The target is a peptidase from Micrococcaceae.

Target sequence: MSPGAERRNQRVEQIMWEVVDRLFETWADELQGINFAVRTAPTSASLERATARGETVPLGVATVRQERRNPHRSTRHVVLFRRPIETSAVDEHHLAHIVADVVIELVSEFLNVPPEEIDPIYGTGPHR

Starting antibody Fv, numbered sequentially along each chain: VH: EVQLVESGGGLVQPGGSLRLSCAASGFTFNEYRMNWVRQAPGKGLEWVSWILWRGGAKYYADSVKGRFTISRDNAKNSLSLQMNSLRDEDTAVYYCARYERGRGKRGAGVWGQGTTVTVSS VL: DIQMTQSPSSVSASVGDRVTITCRASQGIRKNLAWYQQKPGKAPKFLIYAASNLHSGVPSRFSGSGSGTDFTLTISSLQPEDFATYYCLQTSYEPNTFGGGTKVEIK

All structures and effects on binding described here are computed predictions, plausible but not measured.

## Step 1: VH Gly56Ser

The starting design is the first parent, against which a variant is judged. Its VH Gly56, in CDR-H2, only grazes target strand residues Val61, Ala62 and Thr63. Substituting serine gives a better predicted binder. Ser56 hydrogen-bonds to the backbone of target Ala62, so a small hydroxyl probably turns loose proximity into a defined contact. The substitution is carried forward.

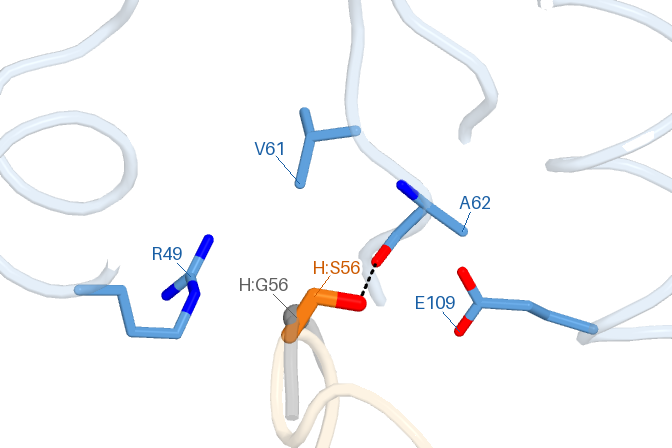
VH Gly56Ser near target Arg49, Val61, Ala62 and Glu109, with the old side chain in gray, the new one in orange and target residues in blue. Dashes in these pictures mark polar contacts in a single prediction; the text follows the consensus of the predictions, so the two can differ.

## Step 2: VH Arg101Phe

VH Arg101, in CDR-H3, rests against Asn112 and Pro114 in a target loop. Carrying Arg101Phe, the binder forms a predicted interaction far weaker than the parent's. The variant cannot be placed reliably on the target, so its contacts are unknown. A rigid ring may be unable to follow the loop as arginine does.

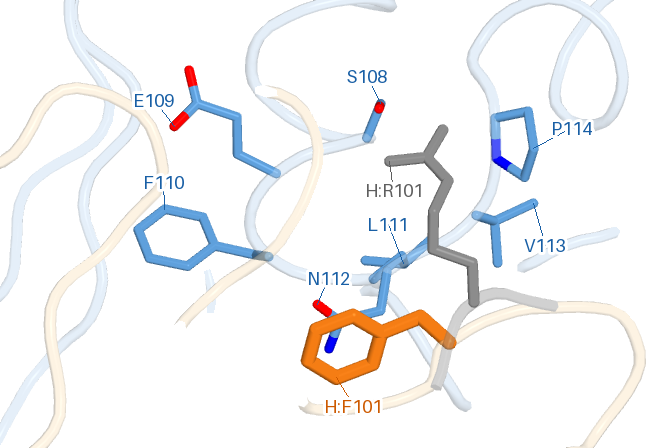
VH Arg101Phe, overlaid on the parent's pose, beside target residues Ser108 to Pro114.

## Step 3: VH Arg101Tyr

Tyrosine offers a ring with a hydroxyl in place of the same arginine, beside target Asn112 and Pro114. The Arg101Tyr variant is expected to lose much of the parent's affinity. No dependable binding arrangement emerges, which suggests that a polar tip does not replace arginine's flexibility or charge.

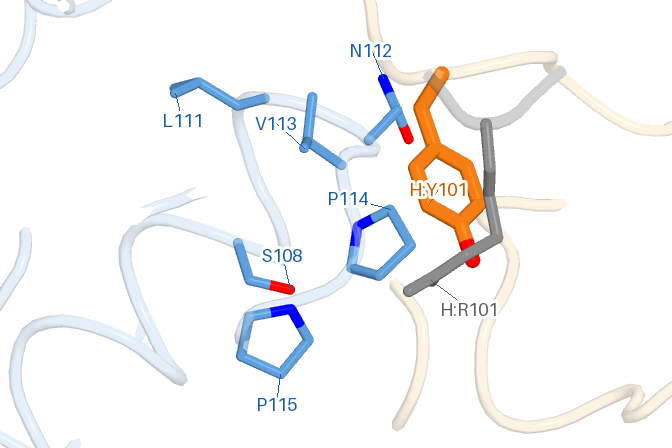
VH Arg101Tyr, overlaid on the parent's pose, with target Ser108 and Leu111 to Pro115.

## Step 4: VH Arg103Tyr

VH Arg103, also in CDR-H3, engages a target helix: it hydrogen-bonds to the Thr26 backbone, lies against Thr26 and Trp27, and forms a salt bridge with Glu30. Arg103Tyr yields a far worse predicted binder. The geometry of the complex becomes uncertain, plausibly because a neutral ring can neither pair with the glutamate's charge nor bend along the helix.

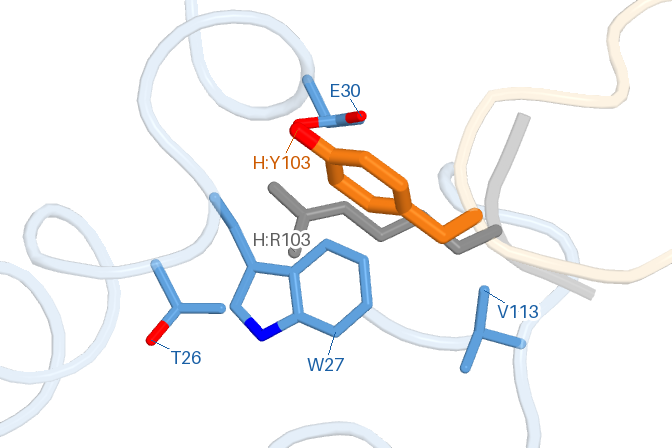
VH Arg103Tyr with target Thr26, Trp27, Glu30 and Val113.

## Step 5: VH Arg101Trp

Tryptophan, the largest aromatic residue, replaces VH Arg101 where it meets target Asn112 and Pro114. With Arg101Trp, the modelled interaction is much weaker than that of the parent. No trustworthy contacts can be assigned. All three aromatic substitutions fare alike, so added ring surface appears not to be what this position needs.

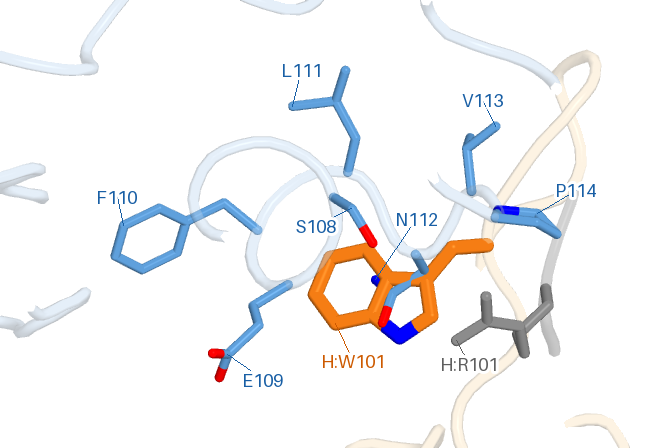
VH Arg101Trp, overlaid on the parent's pose, alongside target Ser108 to Pro114.

## Step 6: VH Leu52Met

VH Leu52, in CDR-H2, sits against Glu109 and Phe110 of a target helix, and methionine is a similarly sized nonpolar replacement. The Leu52Met variant is predicted to suffer a large loss of affinity. Its position on the target is unresolved. Leucine's branched shape may matter here, since hydrophobicity alone does not preserve the modelled complex.

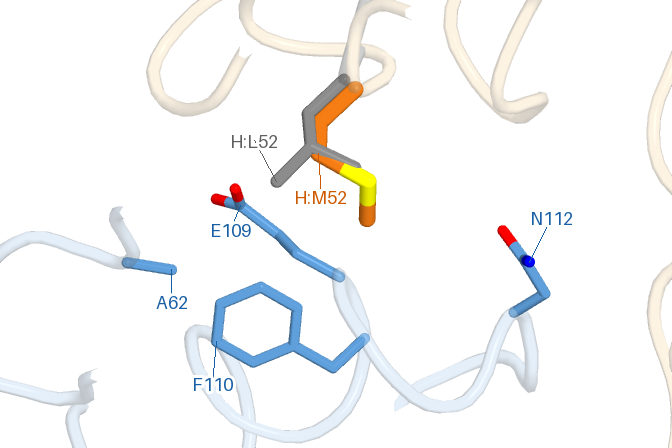
VH Leu52Met with target Ala62, Glu109, Phe110 and Asn112.

## Step 7: VH Trp53Ile

Neighbouring VH Trp53 both leans on target Glu109 and hydrogen-bonds to it. Trp53Ile makes a worse binder in the prediction. Ile53 has no lasting contact with the target, and the binder shifts. VH Ser56 trades its hydrogen bond to target Ala62 for one to Glu109, and VH Ala57 leaves target Val64, while VH Asp62 and Lys65 gain hydrogen bonds to target His72 and Gln66, respectively. These apparently do not compensate for a side chain that is shorter and cannot donate a hydrogen bond to the acidic helix.

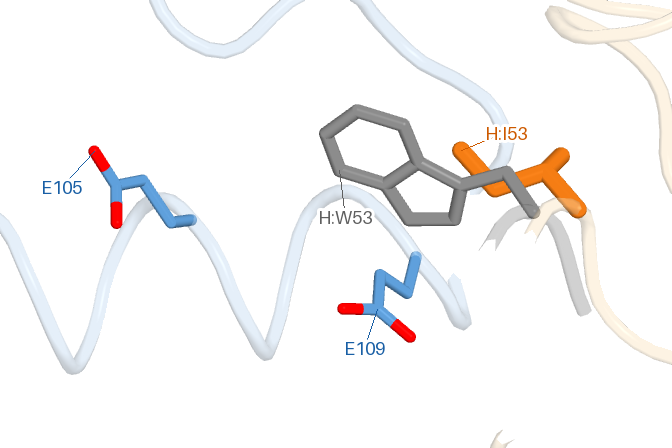
VH Trp53Ile with target Glu105 and Glu109.

## Step 8: VH Arg101Gly

Glycine removes the side chain that VH Arg101 lays against target Asn112 and Pro114. Carrying Arg101Gly, the binder is computed to interact far more weakly than the parent. It has no well-defined placement on the target. Because removing the side chain is also damaging, crowding by rings cannot explain the whole series, and arginine itself probably contributes through its reach, its charge or its support of the CDR-H3 conformation.

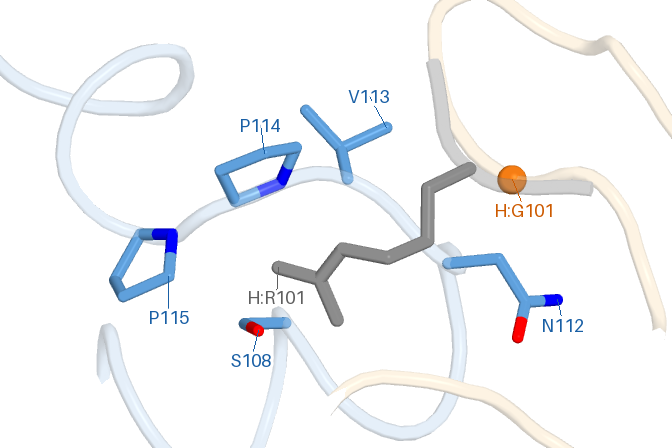
VH Arg101Gly, overlaid on the parent's pose, with target Ser108 and Asn112 to Pro115.

## Step 9: VH Arg103Phe

Phenylalanine replaces VH Arg103, the partner of target Thr26, Trp27 and Glu30. The Arg103Phe variant is expected to lose affinity by a wide margin. As with tyrosine, the bound arrangement is too uncertain to interpret. The nearby target tryptophan might seem to invite an aromatic partner, but any such packing apparently fails to offset the missing charge and hydrogen bond donors.

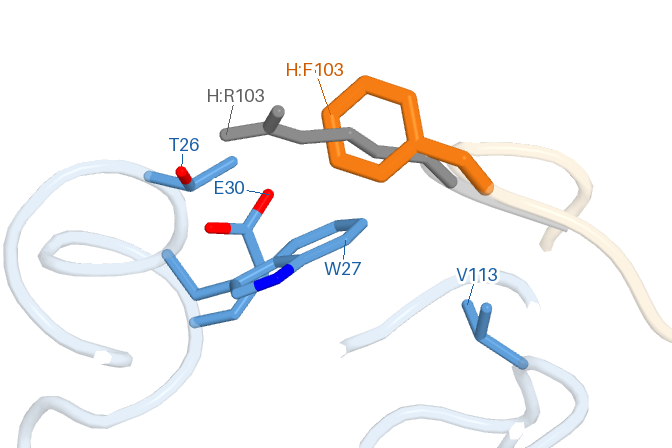
VH Arg103Phe beside target Thr26, Trp27, Glu30 and Val113.

## Step 10: VH Gly55Ala

VH Gly55, in CDR-H2, makes only glancing contact with target helix residues Arg49 and Arg53. Adding a methyl group through Gly55Ala gives a worse predicted binder. Ala55 merely brushes target Arg49, and VH Ser56 gains a hydrogen bond to target Glu109. These contacts do not explain the loss, though the loop may need glycine's backbone freedom.

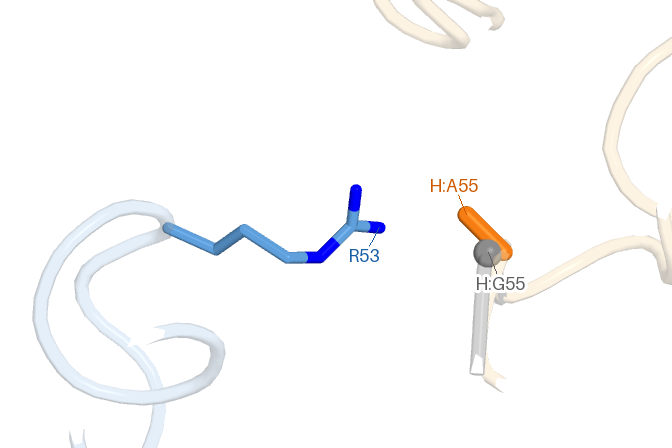
VH Gly55Ala with target Arg53.

## Step 11: VH Tyr99Arg

VH Tyr99, in CDR-H3, lies against target Asn112. With Tyr99Arg, the binder's predicted interaction falls far below the parent's. No reliable complex is obtained. The ring may brace CDR-H3 against the target, and another arginine could also cause repulsion within an already basic loop.

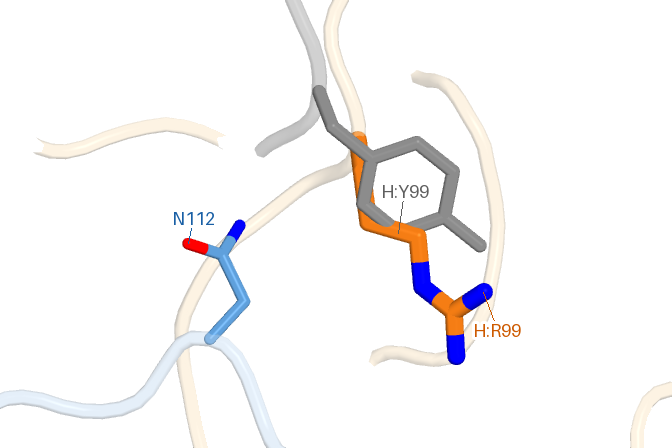
VH Tyr99Arg with target Asn112.

## Step 12: VH Gly102Asn

VH Gly102 joins CDR-H3 to target Asn112 through a hydrogen bond between the two backbones. The Gly102Asn variant is computed to lose a great deal of affinity. Its mode of binding is left undetermined. Although asparagine has the same backbone bonding groups, its side chain may obstruct so close an approach or disfavor the required turn.

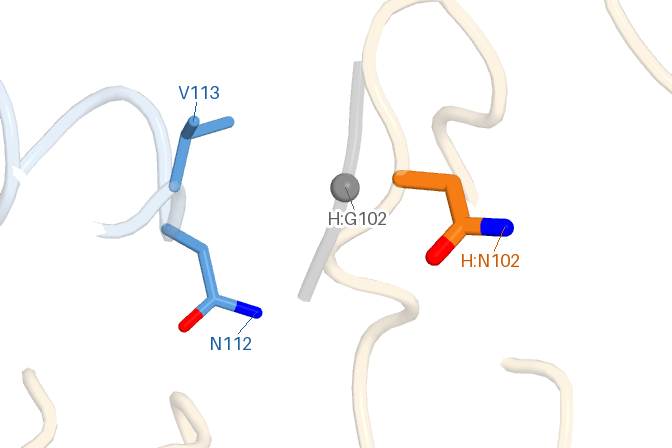
VH Gly102Asn with target Asn112 and Val113.

## Step 13: VH Trp53Lys

Lysine replaces VH Trp53, which contacts target Glu109 through packing and a hydrogen bond. Trp53Lys produces a far better predicted binder. Lys53 still lies against target Glu109 and adds a salt bridge with Glu105, one helical turn away. A long chain ending in a positive charge probably suits this acidic face better than tryptophan's neutral donor, whereas isoleucine offers neither reach nor polarity. The substitution joins VH Gly56Ser in the parent.

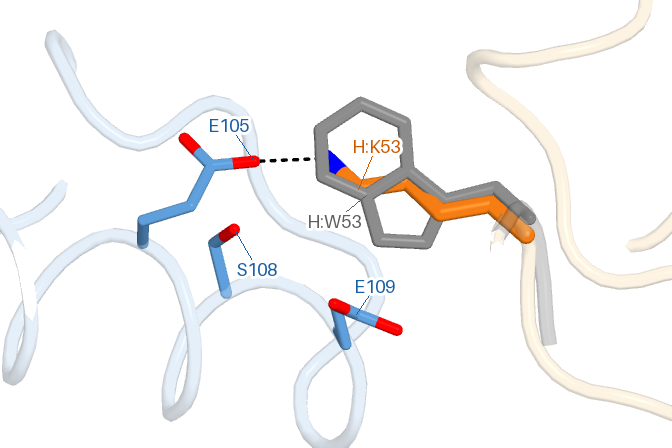
VH Trp53Lys with target Glu105, Ser108 and Glu109.

## Step 14: VL Glu94Asp

VL Glu94, in CDR-L3, pairs with target strand residue Arg76 in the starting design but has no persistent target contact in the current parent. Carrying Glu94Asp, the binder forms a stronger predicted interaction than the parent does. Asp94 makes a salt bridge with target Arg76. Since the charge is unchanged, the shorter, less mobile side chain probably positions its carboxylate better. This variant becomes the parent.

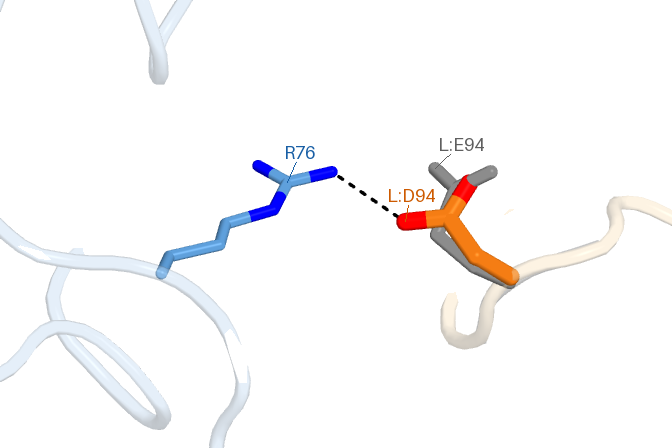
VL Glu94Asp with target Arg76.

## Step 15: VH Arg103Met

In this parent, VH Arg103 retains its hydrogen bond to the target Thr26 backbone, its contact with Trp27 and its salt bridge with Glu30. The Arg103Met variant is predicted to lose affinity. Met103 nestles against target Trp27, Glu30, Leu111 and Val113 but makes neither polar bond.

Elsewhere, VH Trp50 meets target Phe110, and the backbones of VH Tyr99 and Glu100 hydrogen-bond to target Asn112. However, VH Lys53 and Arg54 stop packing against target Glu109, and VH Ser56 loses its bond to target Ala62. A flexible chain seems better tolerated here than a ring, yet nonpolar contact appears insufficient to replace arginine's polar bonds. The parent is retained.

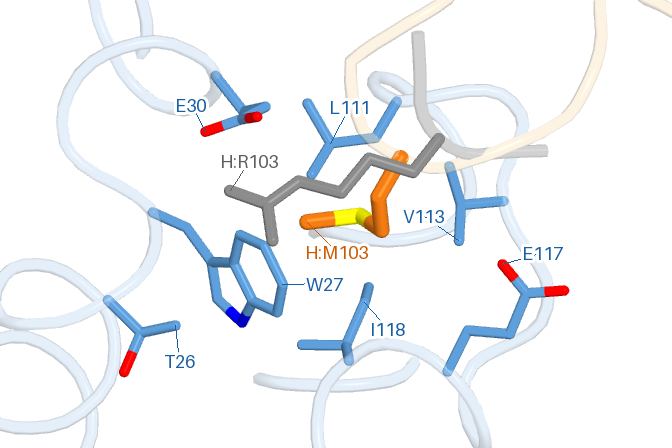
VH Arg103Met with target residues including Thr26, Trp27, Glu30, Leu111 and Val113.

## The resulting design and the target's preferences

The best design in the series combines VH Gly56Ser, VH Trp53Lys and VL Glu94Asp. Its interface is modelled with confidence, and it is predicted to bind far better than the starting design.

Final sequence: VH: EVQLVESGGGLVQPGGSLRLSCAASGFTFNEYRMNWVRQAPGKGLEWVSWILKRGSAKYYADSVKGRFTISRDNAKNSLSLQMNSLRDEDTAVYYCARYERGRGKRGAGVWGQGTTVTVSS VL: DIQMTQSPSSVSASVGDRVTITCRASQGIRKNLAWYQQKPGKAPKFLIYAASNLHSGVPSRFSGSGSGTDFTLTISSLQPEDFATYYCLQTSYDPNTFGGGTKVEIK

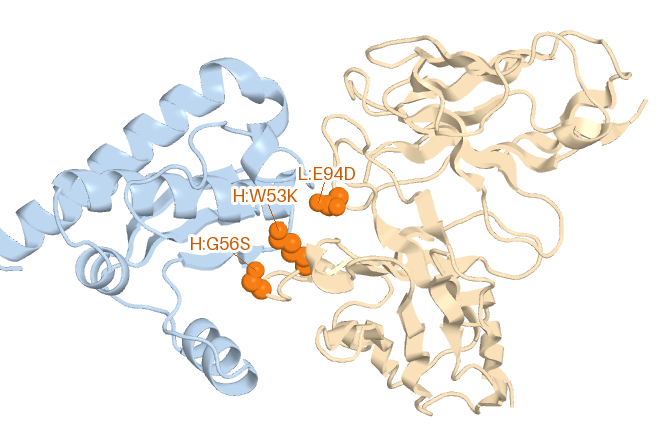
The final complex, with the target in pale blue, the binder in pale orange and side chains that differ from the start as orange spheres.

The predictions favor a binder that meets the target's charged residues with opposite charges at the appropriate reach: lysine at VH 53 for target Glu105, arginine at VH 103 for target Glu30, and aspartate at VL 94 for target Arg76. VL Arg30 also pairs with target Asp29, although no substitution tests its contribution.

Around these pairs, shape appears decisive. In CDR-H2, the predictions prefer branched Leu52 against target Glu109 and Phe110, glycine at position 55, and a small hydrogen bond donor, Ser56, beside the target Ala62 backbone. In CDR-H3, they prefer aromatic Tyr99, long and basic Arg101, and compact Gly102 around target Asn112.

They disfavor rings at VH 101 and 103, removal of the charge at either position, a short nonpolar residue at VH 53, and side chains added to either tested glycine. Positive charge is not favored everywhere, as VH Tyr99Arg shows; its predicted benefit is clearest where it can reach a specific acidic partner.